# Reading a nanobody interface on an ESAT-6-like protein

The binder covers a helical surface formed by two stretches of the target chain that lie far apart in sequence. The target is an ESAT-6-like protein from Eubacteriales, possibly a single domain of it, and the binder is a nanobody. All structures and binding effects here are model predictions, not experimental findings.

Target sequence: MGTYMKVSTQRLEEDKAAIQNELKGISQSVEELSQEMQLLGQTWEGPAWAAFQNQAASDIENMQAIYEKLSAYISHMEYAAREYRTCENQVGNLIDRIRI

Starting nanobody: QVQLVESGGGSVQAGGSLRLSCVASGDIDSIKMVGWFRQAPGKEREGVAALDIIIDLAYYADSVKGRFTVSLDNAKNTVYLQMNSLKPEDTALYYCAARTNPDILRVLATDDWYWGQGTQVTVSA

The two are predicted to dock like this:
């Protein structure tokens, strides 16, 4: 009870917002790189293009993997926030029952 | 399971506006993206707009960019598509869509969406 009452859902919301900002950056980078690859692929060809295309595809897949991991972390933070709120409500209800 | 119910379709003259609505229910906490697709007679279903609800970022097909706006009312679990400056080419059956996959590589592709039944939009010249 004491330890749980010291945890603030405000801190969880602030951390979630920071991660959401990082996710926006990742999404924008994926979009920009994908658009550049599409434009360059219209005119560029040969071994240098193939090497660049392979590196860009790898970078995009890595950014997608990071997006997935951070999105899962946001889901865990949302779950934790709900659990803390539920716990606080249950403690408050128990206290109300005791005090009459 | 995600359930989607569209409304707001109808007939309008070119240059007109319509607002489509879609109410989501069921396992809505798992939804990562919402969107709108359309299918004209004899054509394949195509992506129109999508909203990444984790970061509040909208994506649009080039053919509708600047004319259509996707949005979400979290309190009502309702997705909207505001369609302005409608053209006869926008005539189609419009589907509300939701996705639980956080994949950002092919946002407007038709893979891995839950679909509504569709609402008809008809734009006359």

Residues are numbered sequentially along each chain, without an antibody numbering scheme. Every change is in one of the nanobody's binding loops, CDR1 to CDR3, and each candidate is built from and compared with the best design so far.

## 1. Positions 54 and 55

What happens when CDR2 takes Ile54 to His and Ile55 to Gln?

Predicted affinity falls. In the starting design, the Ile54 backbone hydrogen-bonds to the target's Gln20, and Ile55 rests against target Gln20, Leu23 and Lys24. The candidate cannot be placed reliably, so its contacts are unknown, but polar side chains may suit this partly greasy patch poorly.

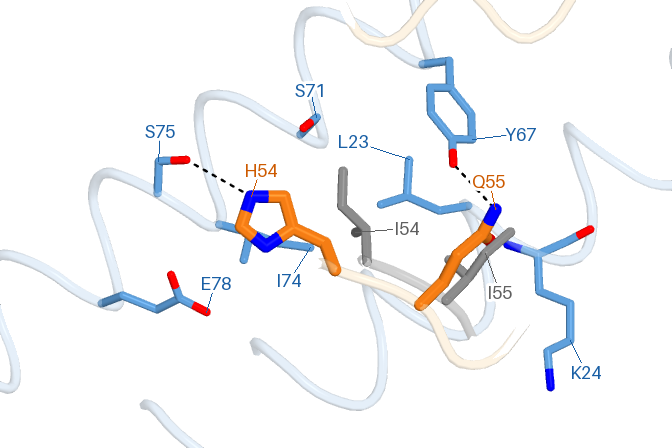
Ile54 to His and Ile55 to Gln near Leu23, Lys24 and Ser71, with old side chains gray, new ones orange and target residues blue. Throughout, dashed lines are the polar contacts of just the one model drawn; the discussion ignores those that don't recur across predictions.

## 2. Positions 52, 54 and 102

How does a candidate fare with Asp52 to Leu and Ile54 to Phe in CDR2, plus Pro102 to Tyr in CDR3?

It underperforms badly in silico, with no dependable binding geometry. Leucine cannot reproduce the Asp52 hydrogen bond to the target's Tyr67. Aromatic rings might also crowd position 54 and the spot where Pro102 meets target Tyr67 and Glu68.

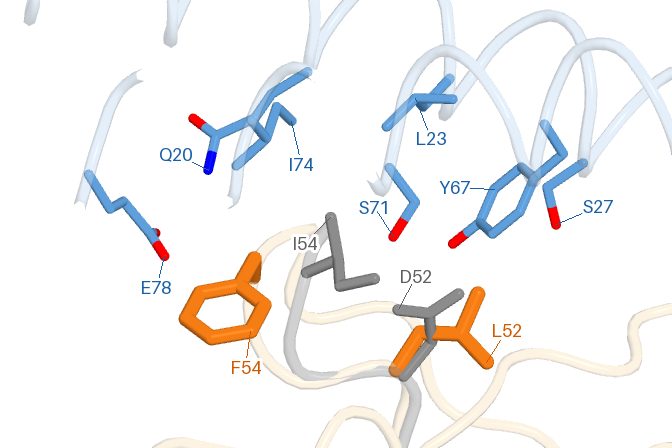
Ile54 to Phe and Asp52 to Leu near target Gln20, Tyr67 and Ile74, with the candidate laid onto the earlier pose.

## 3. Positions 55 and 102

What follows from Ile55 to Leu in CDR2 with Pro102 to Gly in CDR3?

The modelled interaction gets much weaker, and the placement becomes uncertain. Glycine removes the ring that lies against the target's Tyr67 and may loosen the loop. Leucine alters the shape facing target Leu23, so either change could be responsible.

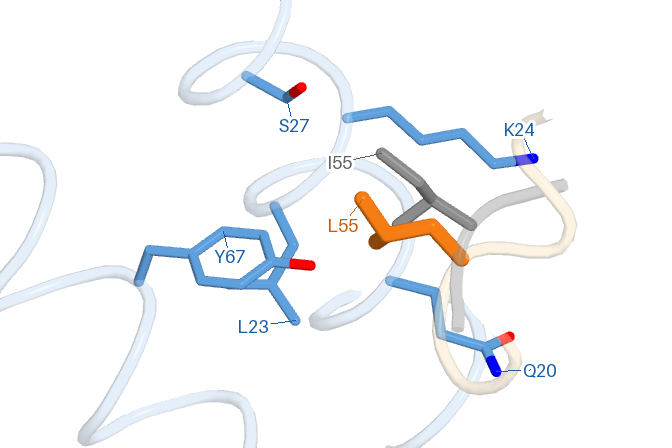
Ile55 to Leu beside target Gln20, Leu23 and Lys24.

## 4. Position 104

What does Ile104 to Lys do in CDR3?

It is predicted to be strongly deleterious. Ile104 nestles among the target's Ser27, Val30 and Tyr67, with its backbone hydrogen-bonded to target Gln64. No trustworthy arrangement emerges with lysine, probably because burying a charge in this largely nonpolar site is costly.

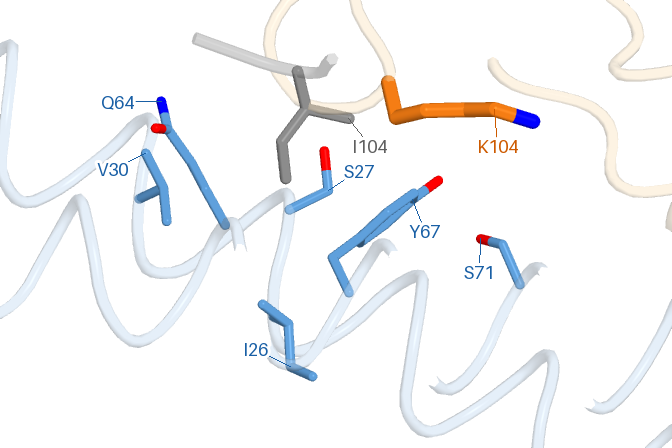
Ile104 to Lys among target Ser27, Val30, Gln64 and Tyr67.

## 5. Positions 28, 102 and 104

What comes of Ile28 to Val in CDR1, with Pro102 to Val and Ile104 to Leu in CDR3?

Predicted affinity rises, and all three changes are carried forward. Val102 stays against the target's Tyr67 and trades contact with Glu68 for a backbone hydrogen bond to Gln64. Leu104 keeps the isoleucine's contacts and also packs against Gln64. Position 28 makes no lasting contact either way, so a better CDR3 fit is the likelier explanation, though no change is isolated.

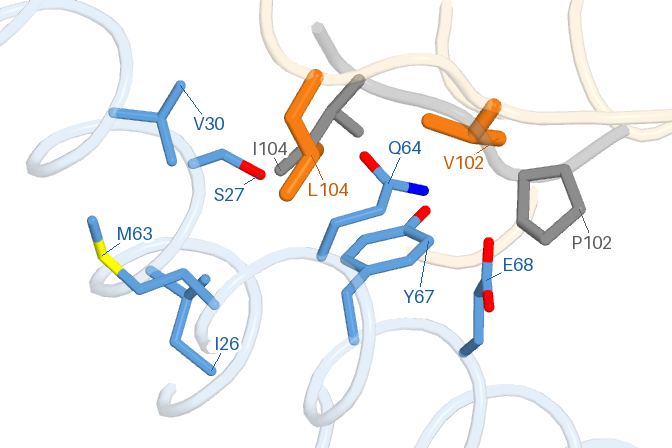
Ile104 to Leu and Pro102 to Val near target Val30, Gln64 and Tyr67.

## 6. Positions 55, 57 and 103

What is the effect of Ile55 to Leu and Leu57 to His in CDR2, with Asp103 to Tyr in CDR3?

The set is predicted to impair binding severely, leaving no reliable model of the complex. Leu57 only grazes the target's Ser27, and Asp103 its Gln64, whereas Ile55 sits against Gln20, Leu23 and Lys24. Leu55 also appears in candidate 3, which makes it a suspect, but it is never tested alone.

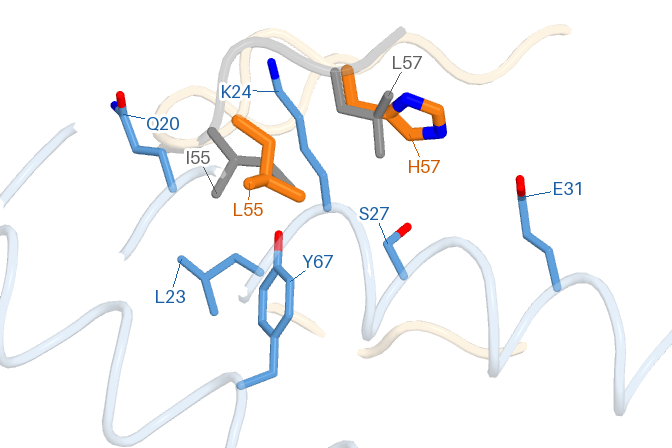
Ile55 to Leu and Leu57 to His near target Leu23, Lys24, Ser27 and Glu31.

## 7. Positions 32, 52 and 104

How do Lys32 to Asn in CDR1, Asp52 to Glu in CDR2 and Leu104 to Ile in CDR3 play out?

Predicted affinity falls steeply, and the docking is unresolved. Ile104 is accommodated in the starting design, and Lys32 now only brushes the target's Ser75. Suspicion therefore leans toward glutamate, which may be too long to preserve the Asp52 hydrogen bond to target Tyr67.

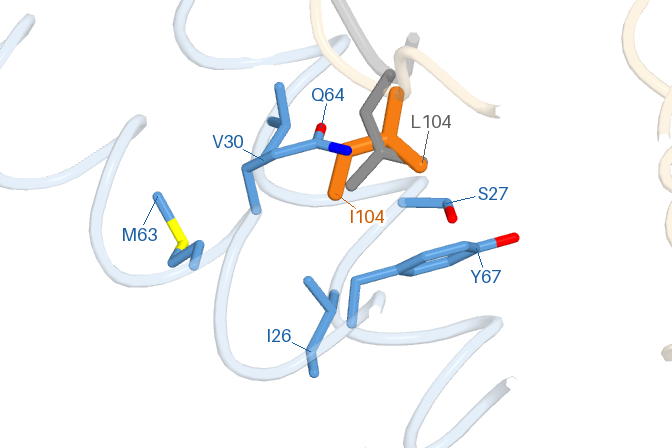
Leu104 to Ile near target Ser27, Val30, Gln64 and Tyr67.

## 8. Position 57

Where does Leu57 to Lys in CDR2 lead?

This candidate outperforms in silico and becomes the best design so far. Where leucine merely skims the target's Ser27, lysine hydrogen-bonds to it and forms a salt bridge with target Glu31. A long, positive side chain appears to suit this acidic spot. Elsewhere, binder Asp29 gains a salt bridge with target Arg82.

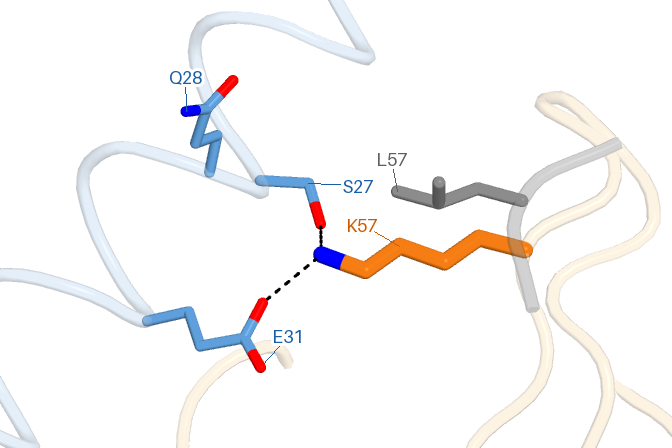
Leu57 to Lys beside target Ser27, Gln28 and Glu31.

## 9. Positions 54, 59 and 102

What results from Ile54 to Val and Tyr59 to Leu in CDR2, with Val102 to Ile in CDR3?

The modelled interaction weakens greatly. Val54 retains the contacts with target Gln20 and Ser71, and Ile102 those with Gln64 and Tyr67. Leu59, however, lacks the tyrosine's hydrogen bond to target Ser27, and binder Leu104 also slips off that serine. These losses around Ser27 are the most plausible cause.

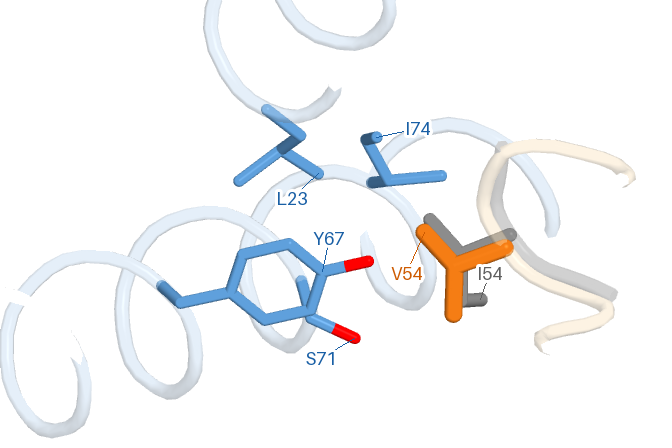
Ile54 to Val near target Leu23, Tyr67, Ser71 and Ile74.

## 10. Position 57

How does the design respond to Lys57 to Gly?

The change is predicted to be deleterious. The hydrogen bond to the target's Ser27 and the salt bridge with its Glu31 both disappear, which suggests that the lysine side chain contributes directly.

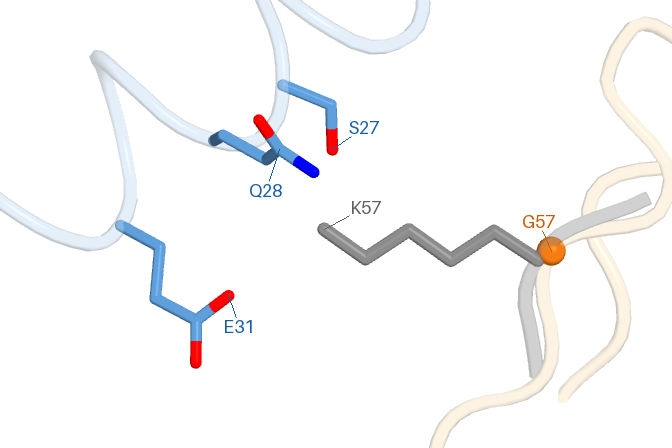
Lys57 to Gly opposite target Ser27 and Glu31.

## 11. Position 102

What does Val102 to Arg bring to CDR3?

Predicted affinity falls. Arginine keeps the valine's contacts and adds hydrogen bonds to target Ser27 and Tyr67. Binder Tyr59 also bonds to target Glu31, and binder Leu105 reaches target Val30, but Lys57 loses its bond to Ser27. Competition for that serine, or the cost of confining a large charged group, may outweigh the gains.

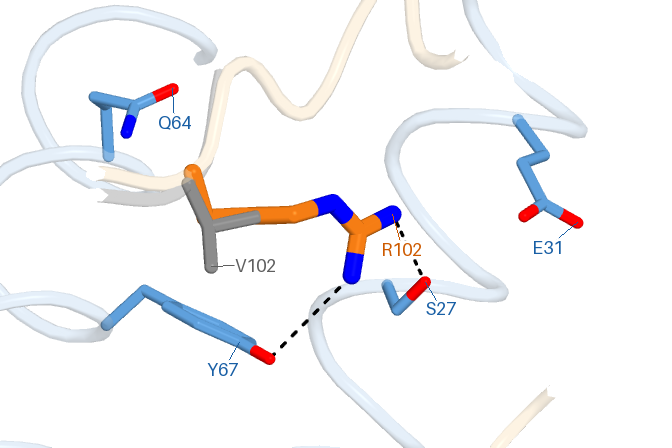
Val102 to Arg near target Ser27, Glu31, Gln64 and Tyr67.

## 12. Position 112

What about Asp112 to Gly in CDR3?

It is predicted to be roughly neutral and is not carried forward. Neither residue keeps in contact with the target, consistent with a position outside the interface.

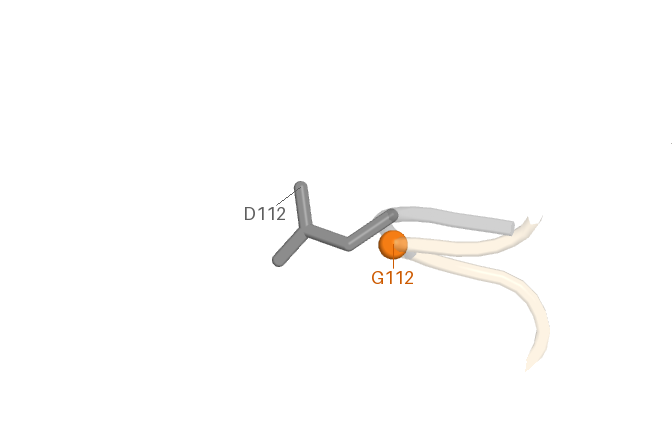
Asp112 to Gly, with no target residue close enough to draw.

## 13. Position 57

How does Lys57 to Asn compare?

Asparagine underperforms in silico. Shorter and uncharged, it makes only glancing contact with the target's Ser27 and has no salt bridge with Glu31. Polarity alone seems insufficient here.

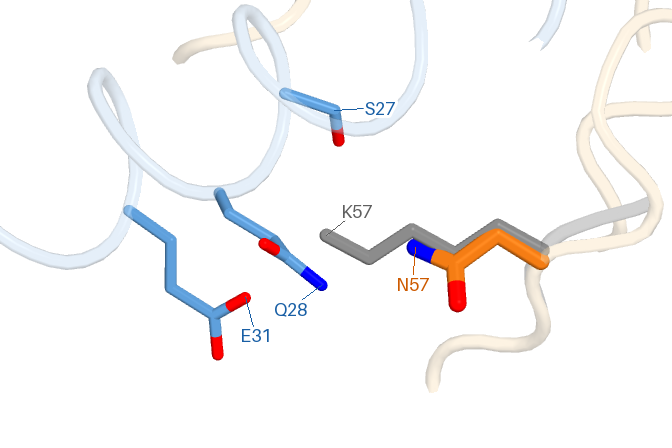
Lys57 to Asn facing target Ser27, Gln28 and Glu31.

## 14. Positions 59, 103 and 104

What happens with Tyr59 to Asn in CDR2, plus Asp103 to Ser and Leu104 to Asp in CDR3?

The modelled interaction becomes far weaker. Asn59 gives up the bond to target Ser27 and hardly reaches Glu31, while Asp104 leaves the nonpolar site and only skims target Gln64. Backbone bonding to Gln64 shifts from binder positions 102 and 104 to Ser103 and Leu105. This rearrangement apparently cannot make up for the lost packing and the lost Ser27 bond.

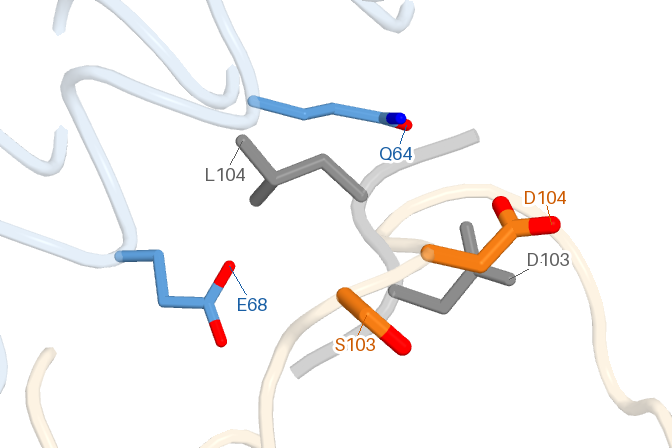
Leu104 to Asp and Asp103 to Ser near target Gln64 and Glu68, with the old binder laid onto the new pose.

## 15. Positions 58 and 107

What do Ala58 to Thr in CDR2 and Val107 to Pro in CDR3 produce?

Together they are predicted to improve binding, and both are kept. Neither position engages the target steadily, before or after. Binder Leu105 gains packing against target Val30, while the salt bridge from binder Asp29 to target Arg82 is lost. The contacts do not clearly explain the gain, though proline might stiffen CDR3 in a useful shape.

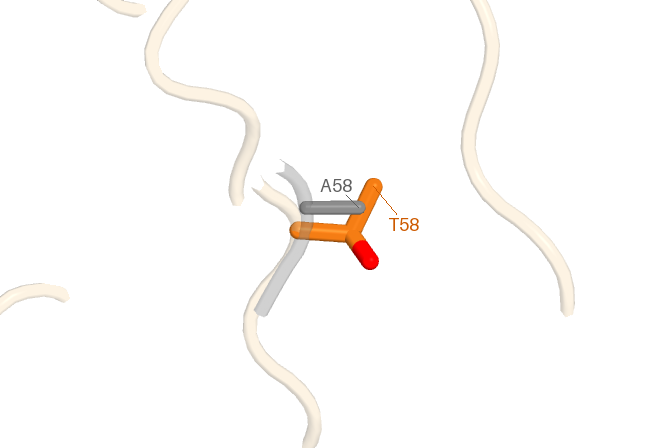
Ala58 to Thr, with no target residue near enough to show.

## 16. Positions 52, 102 and 104

How does Asp52 to Leu in CDR2 fare alongside Val102 to Leu and Leu104 to Met in CDR3?

Predicted affinity falls sharply, and no convincing placement is found. All three original residues contact the target's Tyr67. Losing the Asp52 hydrogen bond may combine with a poorer fit of the longer CDR3 side chains, but their effects cannot be separated.

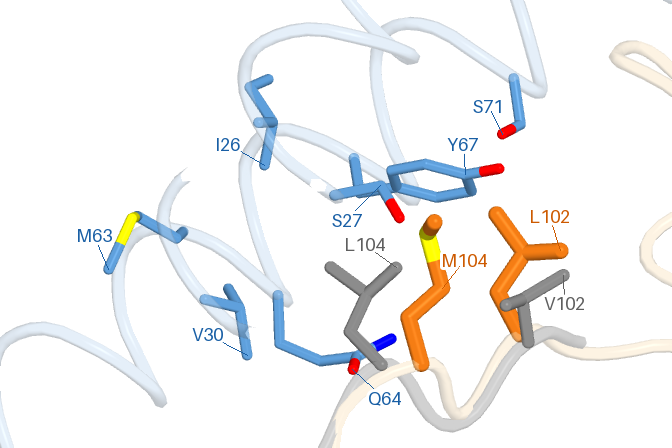
Leu104 to Met and Val102 to Leu near target Val30, Gln64 and Tyr67, with the candidate laid onto the earlier pose.

## The resulting design

Candidate 15 is the best overall and far outperforms the starting nanobody in silico, although its modelled interface is only moderately confident. It carries Ile28 to Val, Leu57 to Lys, Ala58 to Thr, Pro102 to Val, Ile104 to Leu and Val107 to Pro.

Final nanobody: QVQLVESGGGSVQAGGSLRLSCVASGDVDSIKMVGWFRQAPGKEREGVAALDIIIDKTYYADSVKGRFTVSLDNAKNTVYLQMNSLKPEDTALYYCAARTNVDLLRPLATDDWYWGQGTQVTVSA

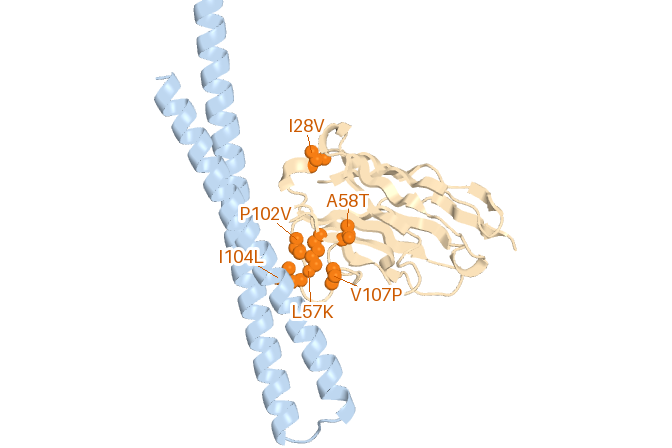
The whole final complex, with the target pale blue, the binder pale orange and side chains that differ from the start as orange spheres.

## What this target wants from a binder

In CDR3, the predictions favor uncharged, aliphatic side chains: Val102 against the target's Tyr67, Leu104 among its Ser27, Val30, Gln64 and Tyr67, and Leu105 against its Val30 and Ile60. The backbone at 102 and 104 hydrogen-bonds to target Gln64.

In CDR2, they favor a long, positive side chain at 57, where lysine reaches target Ser27 and Glu31 and outperforms leucine, glycine and asparagine. They also support keeping Asp52 for its bond to target Tyr67, Ile54 and Ile55 against target Ser71, Leu23 and Lys24, and Tyr59 near target Ser27, though these four are only ever changed in combinations.

The predictions argue against a charge at 104, arginine at 102 and short side chains at 57. Extra hydrogen bonds do not guarantee a stronger modelled interaction, especially when they displace an existing one.